The starting design was a helical minibinder of 82 residues, and it could not be placed against its target with any confidence. That target was a bacterial (S)-ureidoglycine aminohydrolase cupin domain-containing protein, possibly represented here by a single domain. Every structure and every statement about binding below came from computation, not from experiment.

Target sequence: MIFITKNHLSSKSPKVSYLDKSDLIYGNPEHRSWILDEAKNGAKFGIWESQTGKWKFSINHWEYCRILEGKSIITDQKTGKSFTVKAGDSFVLQPGFSGIWEALEKTKKEFIAQ

Starting binder sequence: SEEEDRRKNLRFLRIAVAFLLAELEDPNFTEEFMKVLVSKLAEFASFDPELQKGFEEMLGMNKKEGKKKAEEIKAMIEKKLQ

The predicted pose of the binder on its target:
């Protein structure tokens, strides 16, 4: 059984990005992403990381996530429900999801996206 | 080439099944979440009907049965990559 390890990440440079100010609620977290594998059908496997902060986001693809480190709160705009996620938790973001991500501490996740 | 594309898809599925097997060891990973993930993996496997059928069969299984099936699918992928 193969898992993403700390050593795997250290062998690749991440894509570094910051959010548009209009999406920020507080903070200015640096986001890092690593696309570690990509299938011909467009499916991607990777690692994402955020520093602390709170921002609005939306997603137009399917994404399965497992939190590796940290703690965050995700709020669904349509229902108003919030979900606290921490290391070991898994969840799915459906296409069309719109909400708020609050990283209470540096949060790292692995994901499968399409 | 088609063969290169097929091998890329097989390698991706190998990683995805490893992810699934790790989730199945977690007591907090529910049968409902298993079916959500497996349904998507069946879509990813459309290029190989044998693998796709394996994932689709998991939709009718509990976690214990699902773990055994996922191990069988992993073995099938590894053989196809030889």
């Amino acid at each position: 059984m193969i898992f993403i390890t700390k050593n795997h990440l250290s062998s690749k440079s991440p894509k570094v990005s910051y959010l548009d100010k209009s999406d920020l609620i507080y903070g200015n977290p640096e986001h890092r992403s690593w696309i570690l594998d990509e299938a011909k059908n467009g499916a991607k496997f990777g690692i994402w990381e955020s520093q602390t902060g709170k921002w609005k986001f939306s997603i137009n693809h399917w994404e399965y996530c497992r939190i590796l480190e940290g703690k965050s709160i995700i709020t669904d705009q349509k229902t108003g429900k919030s979900f606290t996620v921490k290391a070991g938790d898994s969840f799915v973001l459906q296409p069309g999801f719109s909400g708020i991500w609050e990283a209470l501490e540096k949060t790292k996740k692995e994901f499968i996206a399409q | 080439s088609e063969e290169e594309d097929r091998r890329k898809n097989l390698r991706f599925l190998r990683i995805a099944v490893a992810f699934l097997l790790a989730e199945l060891e977690d007591p907090n990973f529910t049968e409902e979440f298993m079916k959500v993930l497996v349904s998507k993996l069946a879509e990813f496997a459309s290029f190989d009907p044998e693998l796709q059928k394996g994932f689709e069969e998991m939709l009718g299984m509990n976690k214990k049965e699902g773990k055994k099936k996922a191990e069988e699918i992993k073995a099938m992928i590894e053989k196809k990559l030889q």

Each design carried a single substitution in the best binder found up to that point, called the parent, and was compared with it.

The first design had aspartate in place of Glu43, in the binder's second helix, and was expected to be a weaker binder. The substitution kept the negative charge and shortened the side chain by a methylene group. Neither version had a dependable position on the target, so the loss could not be traced to a contact, and the starting design remained the parent.

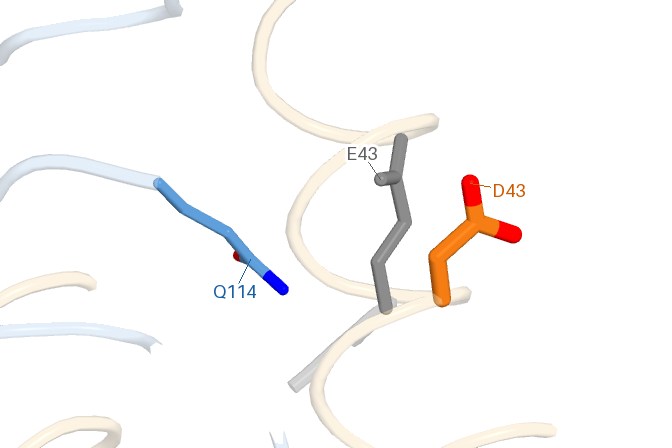
Aspartate in place of binder Glu43, shown with target Gln114, with the old side chain in gray, the new one in orange and the target in blue. Here and below, any dashes link polar atoms that lie close in one sampled model; the description keeps to bonds found in a majority of the models.

Lysine in place of Leu37, also in the second helix, was predicted to diminish binding. A branched hydrophobic side chain became a flexible, positively charged one. The binder's placement was uncertain before and after, leaving it unclear what surroundings the charge met.

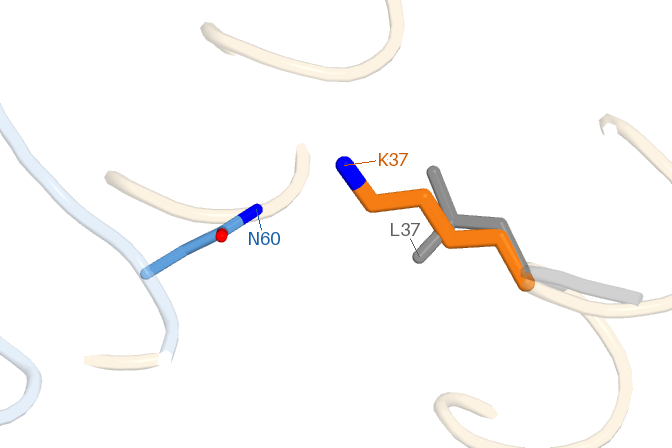
Lysine in place of binder Leu37, shown with target Asn60, with the parent overlaid on the new pose.

With tyrosine in place of Phe12, in the first helix, predicted binding was reduced. Tyrosine preserves the aromatic ring but adds a hydroxyl, which is costly to bury without a hydrogen-bonding partner. The complex remained too poorly defined to show whether that happened here.

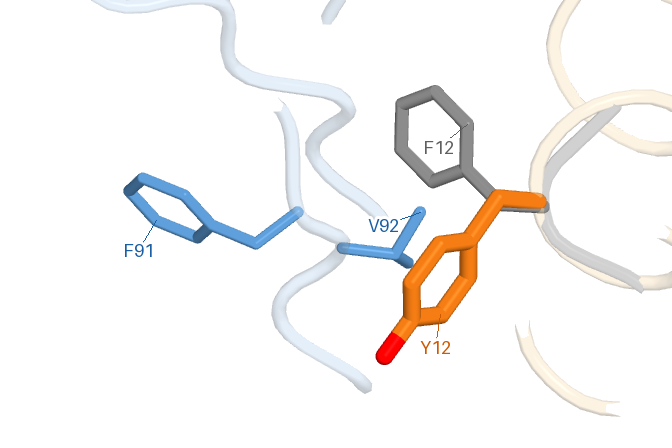
Tyrosine in place of binder Phe12, shown with target Phe91 and Val92, with the parent overlaid on the new pose.

At the neighboring position, lysine in place of Arg11 left predicted binding essentially unchanged. The positive charge survived, carried by an amine instead of a guanidinium group. No reliable binding mode emerged, and the parent's arginine was retained.

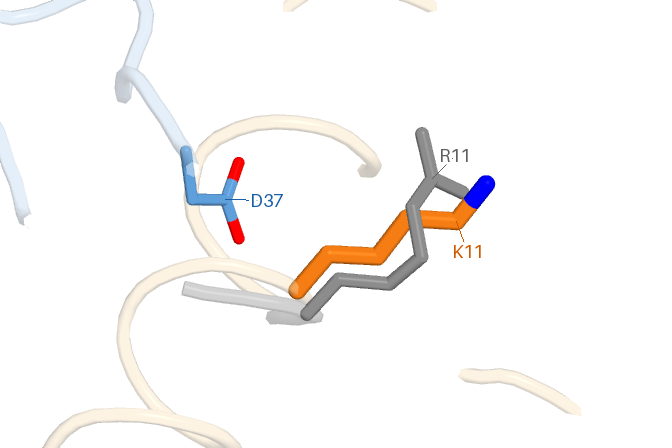
Lysine in place of binder Arg11, shown with target Asp37.

Tyrosine in place of Glu23, near the end of the first helix, was disfavored by the calculation. This substitution removed a negative charge and introduced a bulky ring. Without trustworthy contacts for either residue, the effects of charge and size could not be separated.

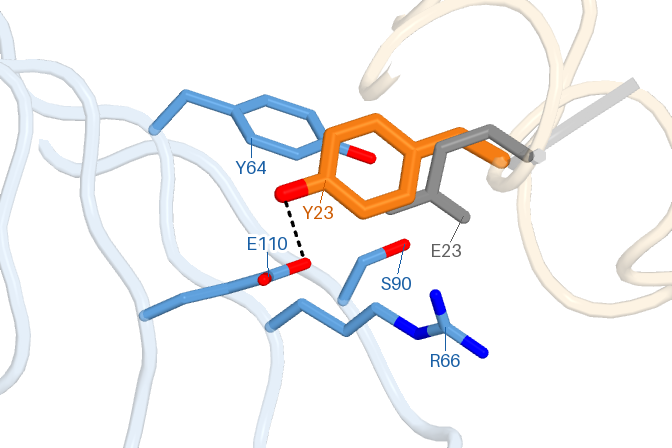
Tyrosine in place of binder Glu23, shown with target Tyr64, Arg66, Ser90 and Glu110.

A design with tryptophan in place of Glu23 was likewise expected to be a weaker binder. The indole offered a still broader surface for packing, yet the binder found no settled position. The two aromatic substitutions together suggested that added ring surface was not what this position needed.

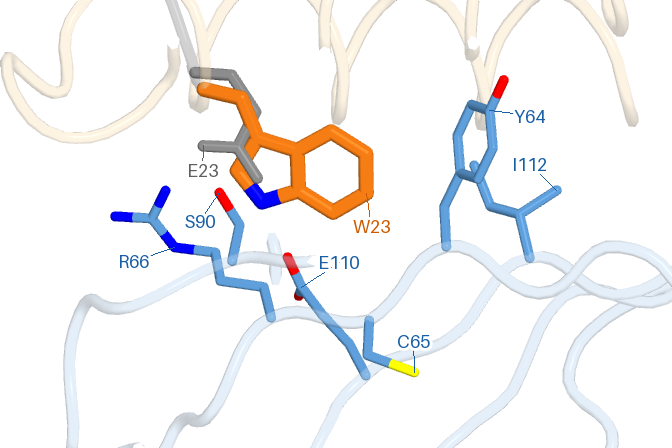
Tryptophan in place of binder Glu23, shown with target residues including Tyr64, Arg66, Ser90 and Ile112.

Arginine in place of Asp5 was predicted to diminish binding. It reversed a charge near the start of the first helix, where acidic residues generally complement the helix dipole. Either the helix or an interaction with the target might have suffered, but the uncertain models offered no way to tell.

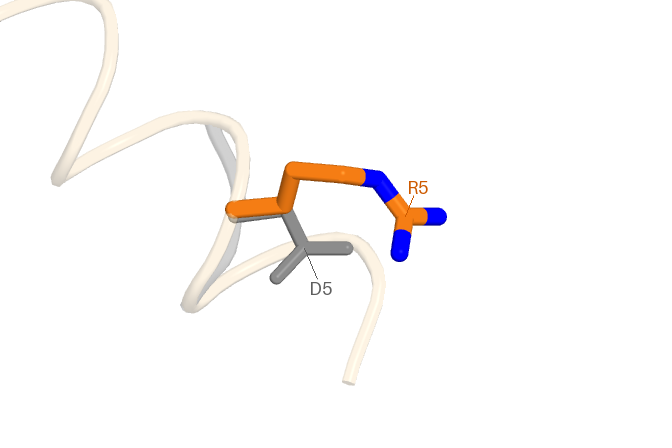
Arginine in place of binder Asp5, with the parent overlaid on the new pose and no target residue near enough to be drawn.

Predicted binding was reduced with tyrosine in place of the binder's Lys40. The second helix gave up a long, mobile, positively charged side chain for a stiffer, neutral one. The docking stayed ambiguous, and no specific interaction could be held responsible.

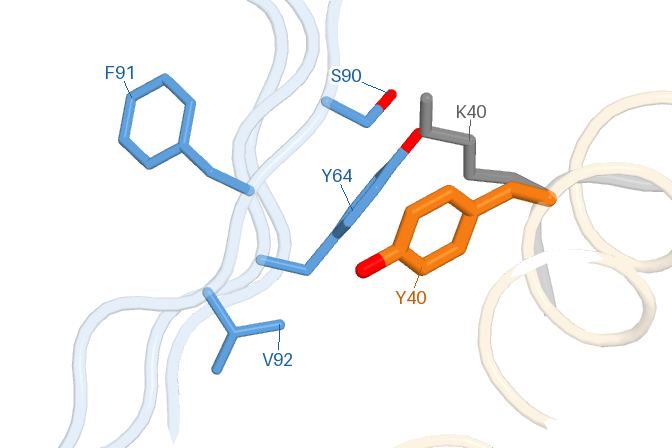
Tyrosine in place of binder Lys40, shown with target Tyr64, Ser90, Phe91 and Val92, with the parent overlaid on the new pose.

The calculation disfavored glutamate in place of the binder's Leu37. Again there were no reliable contacts to compare. Since charges of both signs had now fared worse than leucine, the likeliest inference was that the position needed its hydrophobic character, whether for the binder's own fold or for the interface.

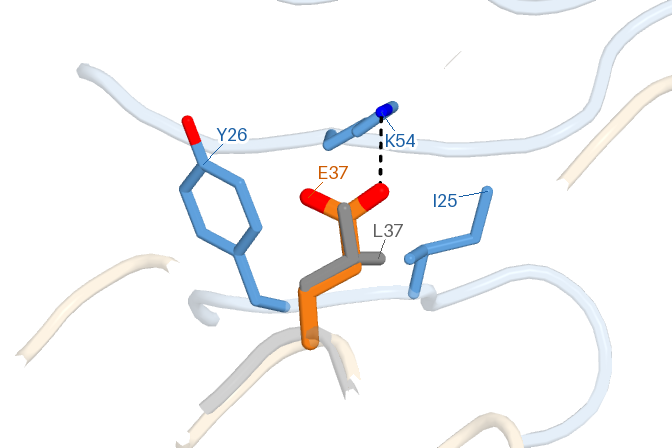
Glutamate in place of binder Leu37, shown with target Ile25, Tyr26 and Lys54, with the parent overlaid on the new pose.

Lysine in place of Ile15, midway along the first helix, made no appreciable difference to predicted binding. The position apparently tolerated a positive charge instead of a branched hydrocarbon, although the binder's orientation remained unresolved. The substitution was not carried forward.

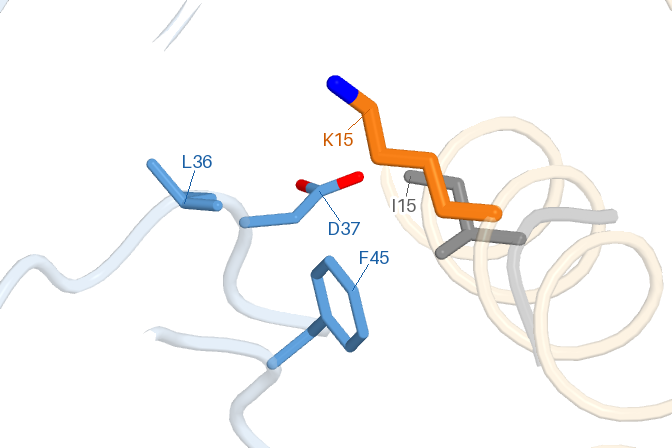
Lysine in place of binder Ile15, shown with target Leu36, Asp37 and Phe45.

Lysine in place of Glu23 gave a design expected to bind more weakly than the parent. The side chain remained long and flexible, but its charge was reversed. No credible pose was available to explain the result, which was consistent with a preference for an acidic residue at this position.

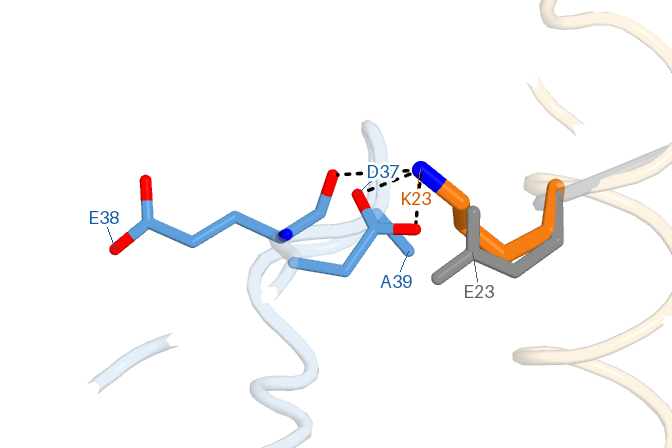
Lysine in place of binder Glu23, shown with target Asp37, Glu38 and Ala39, with the parent overlaid on the new pose.

Lysine in place of Phe12 reduced predicted binding. It removed the aromatic ring and added a charge, and the placement was once more unreliable. Taken with the tyrosine result, this suggested that the position was better served by a wholly nonpolar side chain.

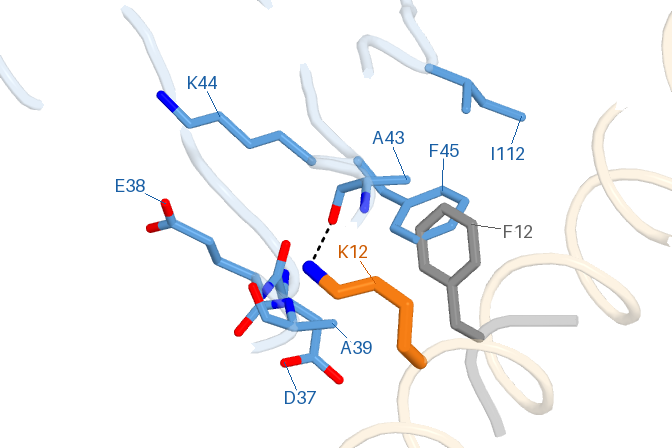
Lysine in place of binder Phe12, shown with target residues including Asp37, Ala39, Ala43, Phe45 and Ile112.

With tryptophan in place of Phe33, in the second helix, predicted binding was about the same. The larger aromatic group brought no evident penalty, but it did not anchor the binder in a definite orientation either. Phenylalanine was kept.

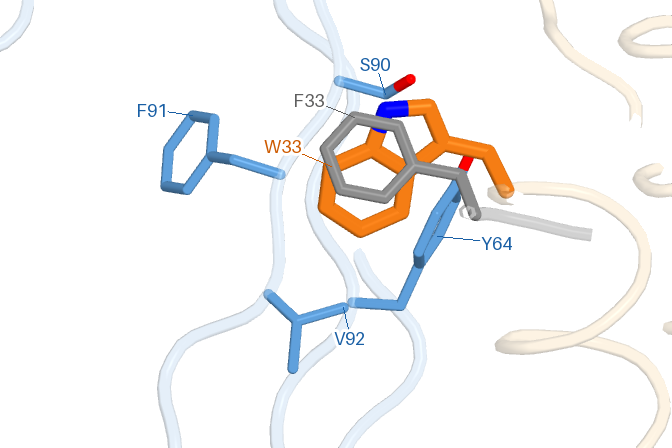
Tryptophan in place of binder Phe33, shown with target Tyr64, Ser90, Phe91 and Val92.

Glutamate in place of Ile15 was disfavored by the calculation. Because lysine had been tolerated there, the sign of the charge seemed to matter more than the loss of hydrophobicity. That reading rested on the outcomes alone, as the structure of the complex was still in doubt.

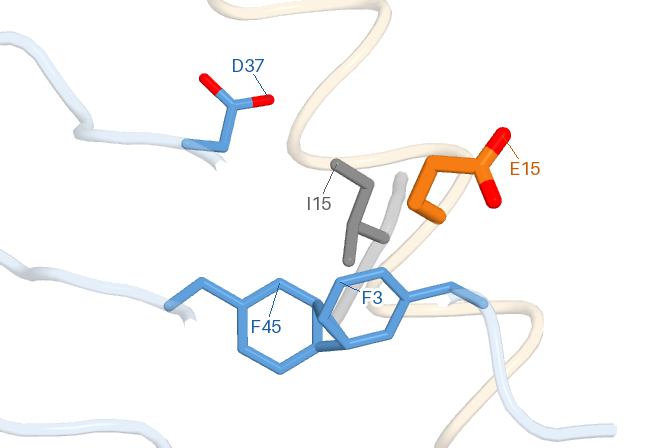
Glutamate in place of binder Ile15, shown with target Phe3, Asp37 and Phe45.

Methionine in place of Glu23 was predicted to diminish binding. Methionine is similar to glutamate in reach and flexibility but carries no charge, so bulk alone was unlikely to account for the losses at this position. Removal of the carboxylate was their common feature, though no dependable contacts confirmed its role.

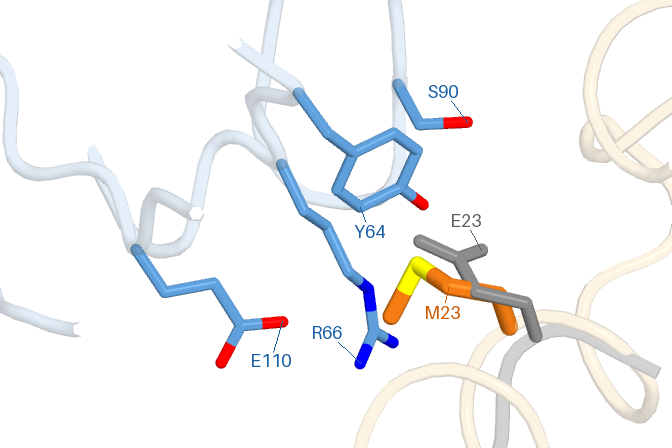
Methionine in place of binder Glu23, shown with target Tyr64, Arg66, Ser90 and Glu110.

The design with arginine in place of the binder's Phe44 was expected to be a weaker binder. A hydrophobic ring in the second helix gave way to a strongly hydrated, charged group. Lost packing was a plausible cause, but neither complex was defined well enough to show it, and the starting design was still the parent.

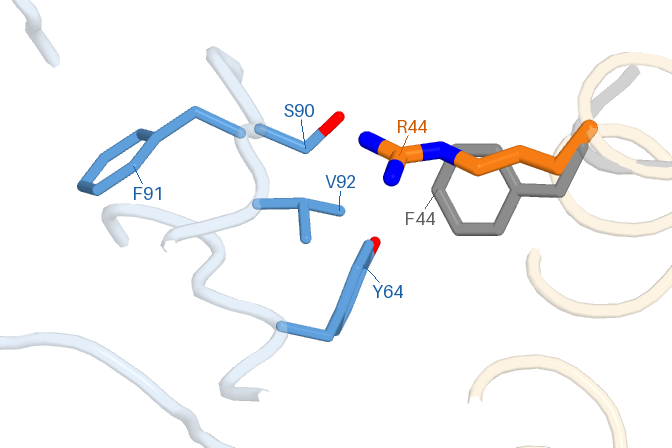
Arginine in place of binder Phe44, shown with target Tyr64, Ser90, Phe91 and Val92, with the parent overlaid on the new pose.

Aspartate in place of Glu23 improved predicted binding. Whereas the parent had no reliable placement, this design adopted a well-defined pose against the target's β-strands. The binder's Asp23 formed a salt bridge with target Arg66, made hydrogen bonds to target Tyr64 and Ser90, and also rested against that tyrosine.

An arginine and nearby hydroxyl groups make a natural site for a carboxylate, which plausibly explained why tyrosine, tryptophan, lysine and methionine had all fared poorly. Charge could not be the whole explanation, since glutamate carried it too. The shorter aspartate probably held its carboxylate at a more suitable distance from the helix, with less flexibility to give up on binding. This design became the parent.

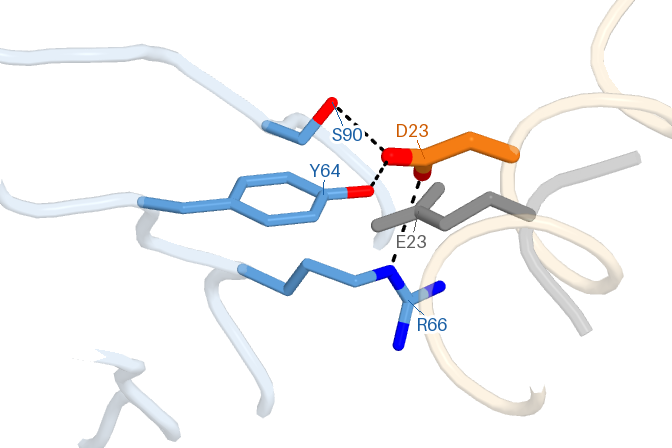
Aspartate in place of binder Glu23, shown with target Tyr64, Arg66 and Ser90.

Methionine in place of Phe19, one helical turn from Asp23, was predicted to boost binding. The phenylalanine had lain against target Phe45, Tyr64, Arg66, Glu110, Phe111 and Ile112. Methionine touched the same residues and added a hydrogen bond to target Tyr64 involving the backbone, while the binder's Asp23 now packed against target Arg66 as well as pairing with its charge.

Since the partners of position 19 were unchanged, the gain seemed to come from fit. A slender, flexible thioether can adapt to an uneven surface more readily than a rigid ring, and it may have let the helix settle more closely. The design carrying both Met19 and Asp23 became the parent.

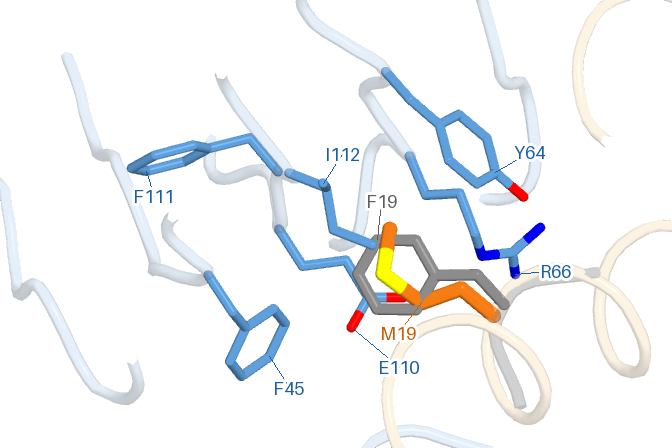
Methionine in place of binder Phe19, shown with target Phe45, Tyr64, Arg66, Glu110, Phe111 and Ile112.

With arginine in place of Ile15, the design was expected to be a much stronger binder. Isoleucine had touched target Phe3, Asp37 and Phe45, but could offer nothing to the aspartate's charge. Arginine formed a salt bridge with target Asp37, kept the packing against that residue and Phe45, and exchanged the contact with Phe3 for one with target Leu36. The binder's Arg11 also gained a salt bridge to the same aspartate. Elsewhere, the backbone hydrogen bond at Met19 disappeared, as did the packing of binder Asp23 on target Arg66 and of binder Leu37 on target Trp62.

The new charge pairing apparently outweighed those losses, and the nearby acid would also account for the poor result with glutamate. Lysine's lack of effect suggested that the reach and broad hydrogen-bonding edge of the guanidinium group mattered beyond charge. Lysine had been tested in a parent lacking Met19 and Asp23, however, so the comparison was indirect.

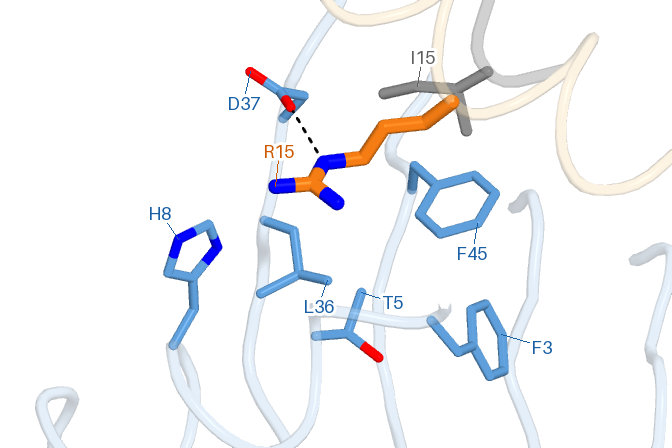
Arginine in place of binder Ile15, shown with target residues including Phe3, Leu36, Asp37 and Phe45.

This design, combining Arg15, Met19 and Asp23, was the best overall. Its interface was modelled with confidence, and it was predicted to bind far more strongly than the starting design.

Final binder sequence: SEEEDRRKNLRFLRRAVAMLLADLEDPNFTEEFMKVLVSKLAEFASFDPELQKGFEEMLGMNKKEGKKKAEEIKAMIEKKLQ

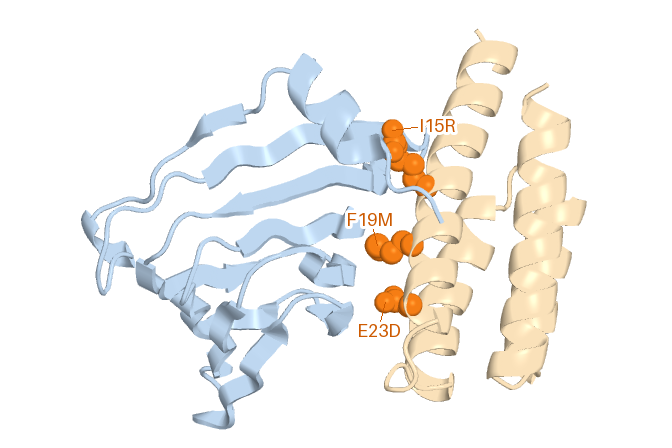
The whole final complex, with the target in pale blue, the binder in pale orange and the side chains that differ from the start as orange spheres.

For this target, the predictions favored a helix presenting nonpolar side chains to the β-strand surface, with complementary charges on either side. They favored arginine at binder position 15, joining Arg11 at target Asp37, and a short acid at position 23, facing target Arg66, Tyr64 and Ser90. Between these, methionine was preferred to phenylalanine at position 19, over target Phe45, Tyr64 and Ile112. The binder's Phe12 covered the adjoining patch, which included target Ala39, Ala43, Phe45 and Ile112. Nearer the start of the helix, binder Asp5 formed a salt bridge with target Lys40, and binder Asn9 hydrogen-bonded to that lysine's backbone.

The second helix supplied further, largely hydrophobic support in the final model. Binder Phe33 lay against target Ser90 and Phe91, binder Leu37 against target Tyr64, and binder Phe44 against target Ala43, Ile112 and Gln114. The binder's Lys40 rested on target Trp62 and hydrogen-bonded to target Gln114. Binder Asp26 remained close to the like charge of target Asp89, a possible liability that no design tested.

The calculation disfavored added polarity at binder positions 12, 37 and 44, an acid at 15, loss of the acid at 23, arginine at 5, tyrosine at 40 and aspartate at 43. Those comparisons were all made without a reliable pose, so their structural reasons remained inferences. The best-supported predicted preferences lay on successive turns of the first helix: a long basic side chain at 15, a flexible hydrophobic one at 19 and a short acidic one at 23.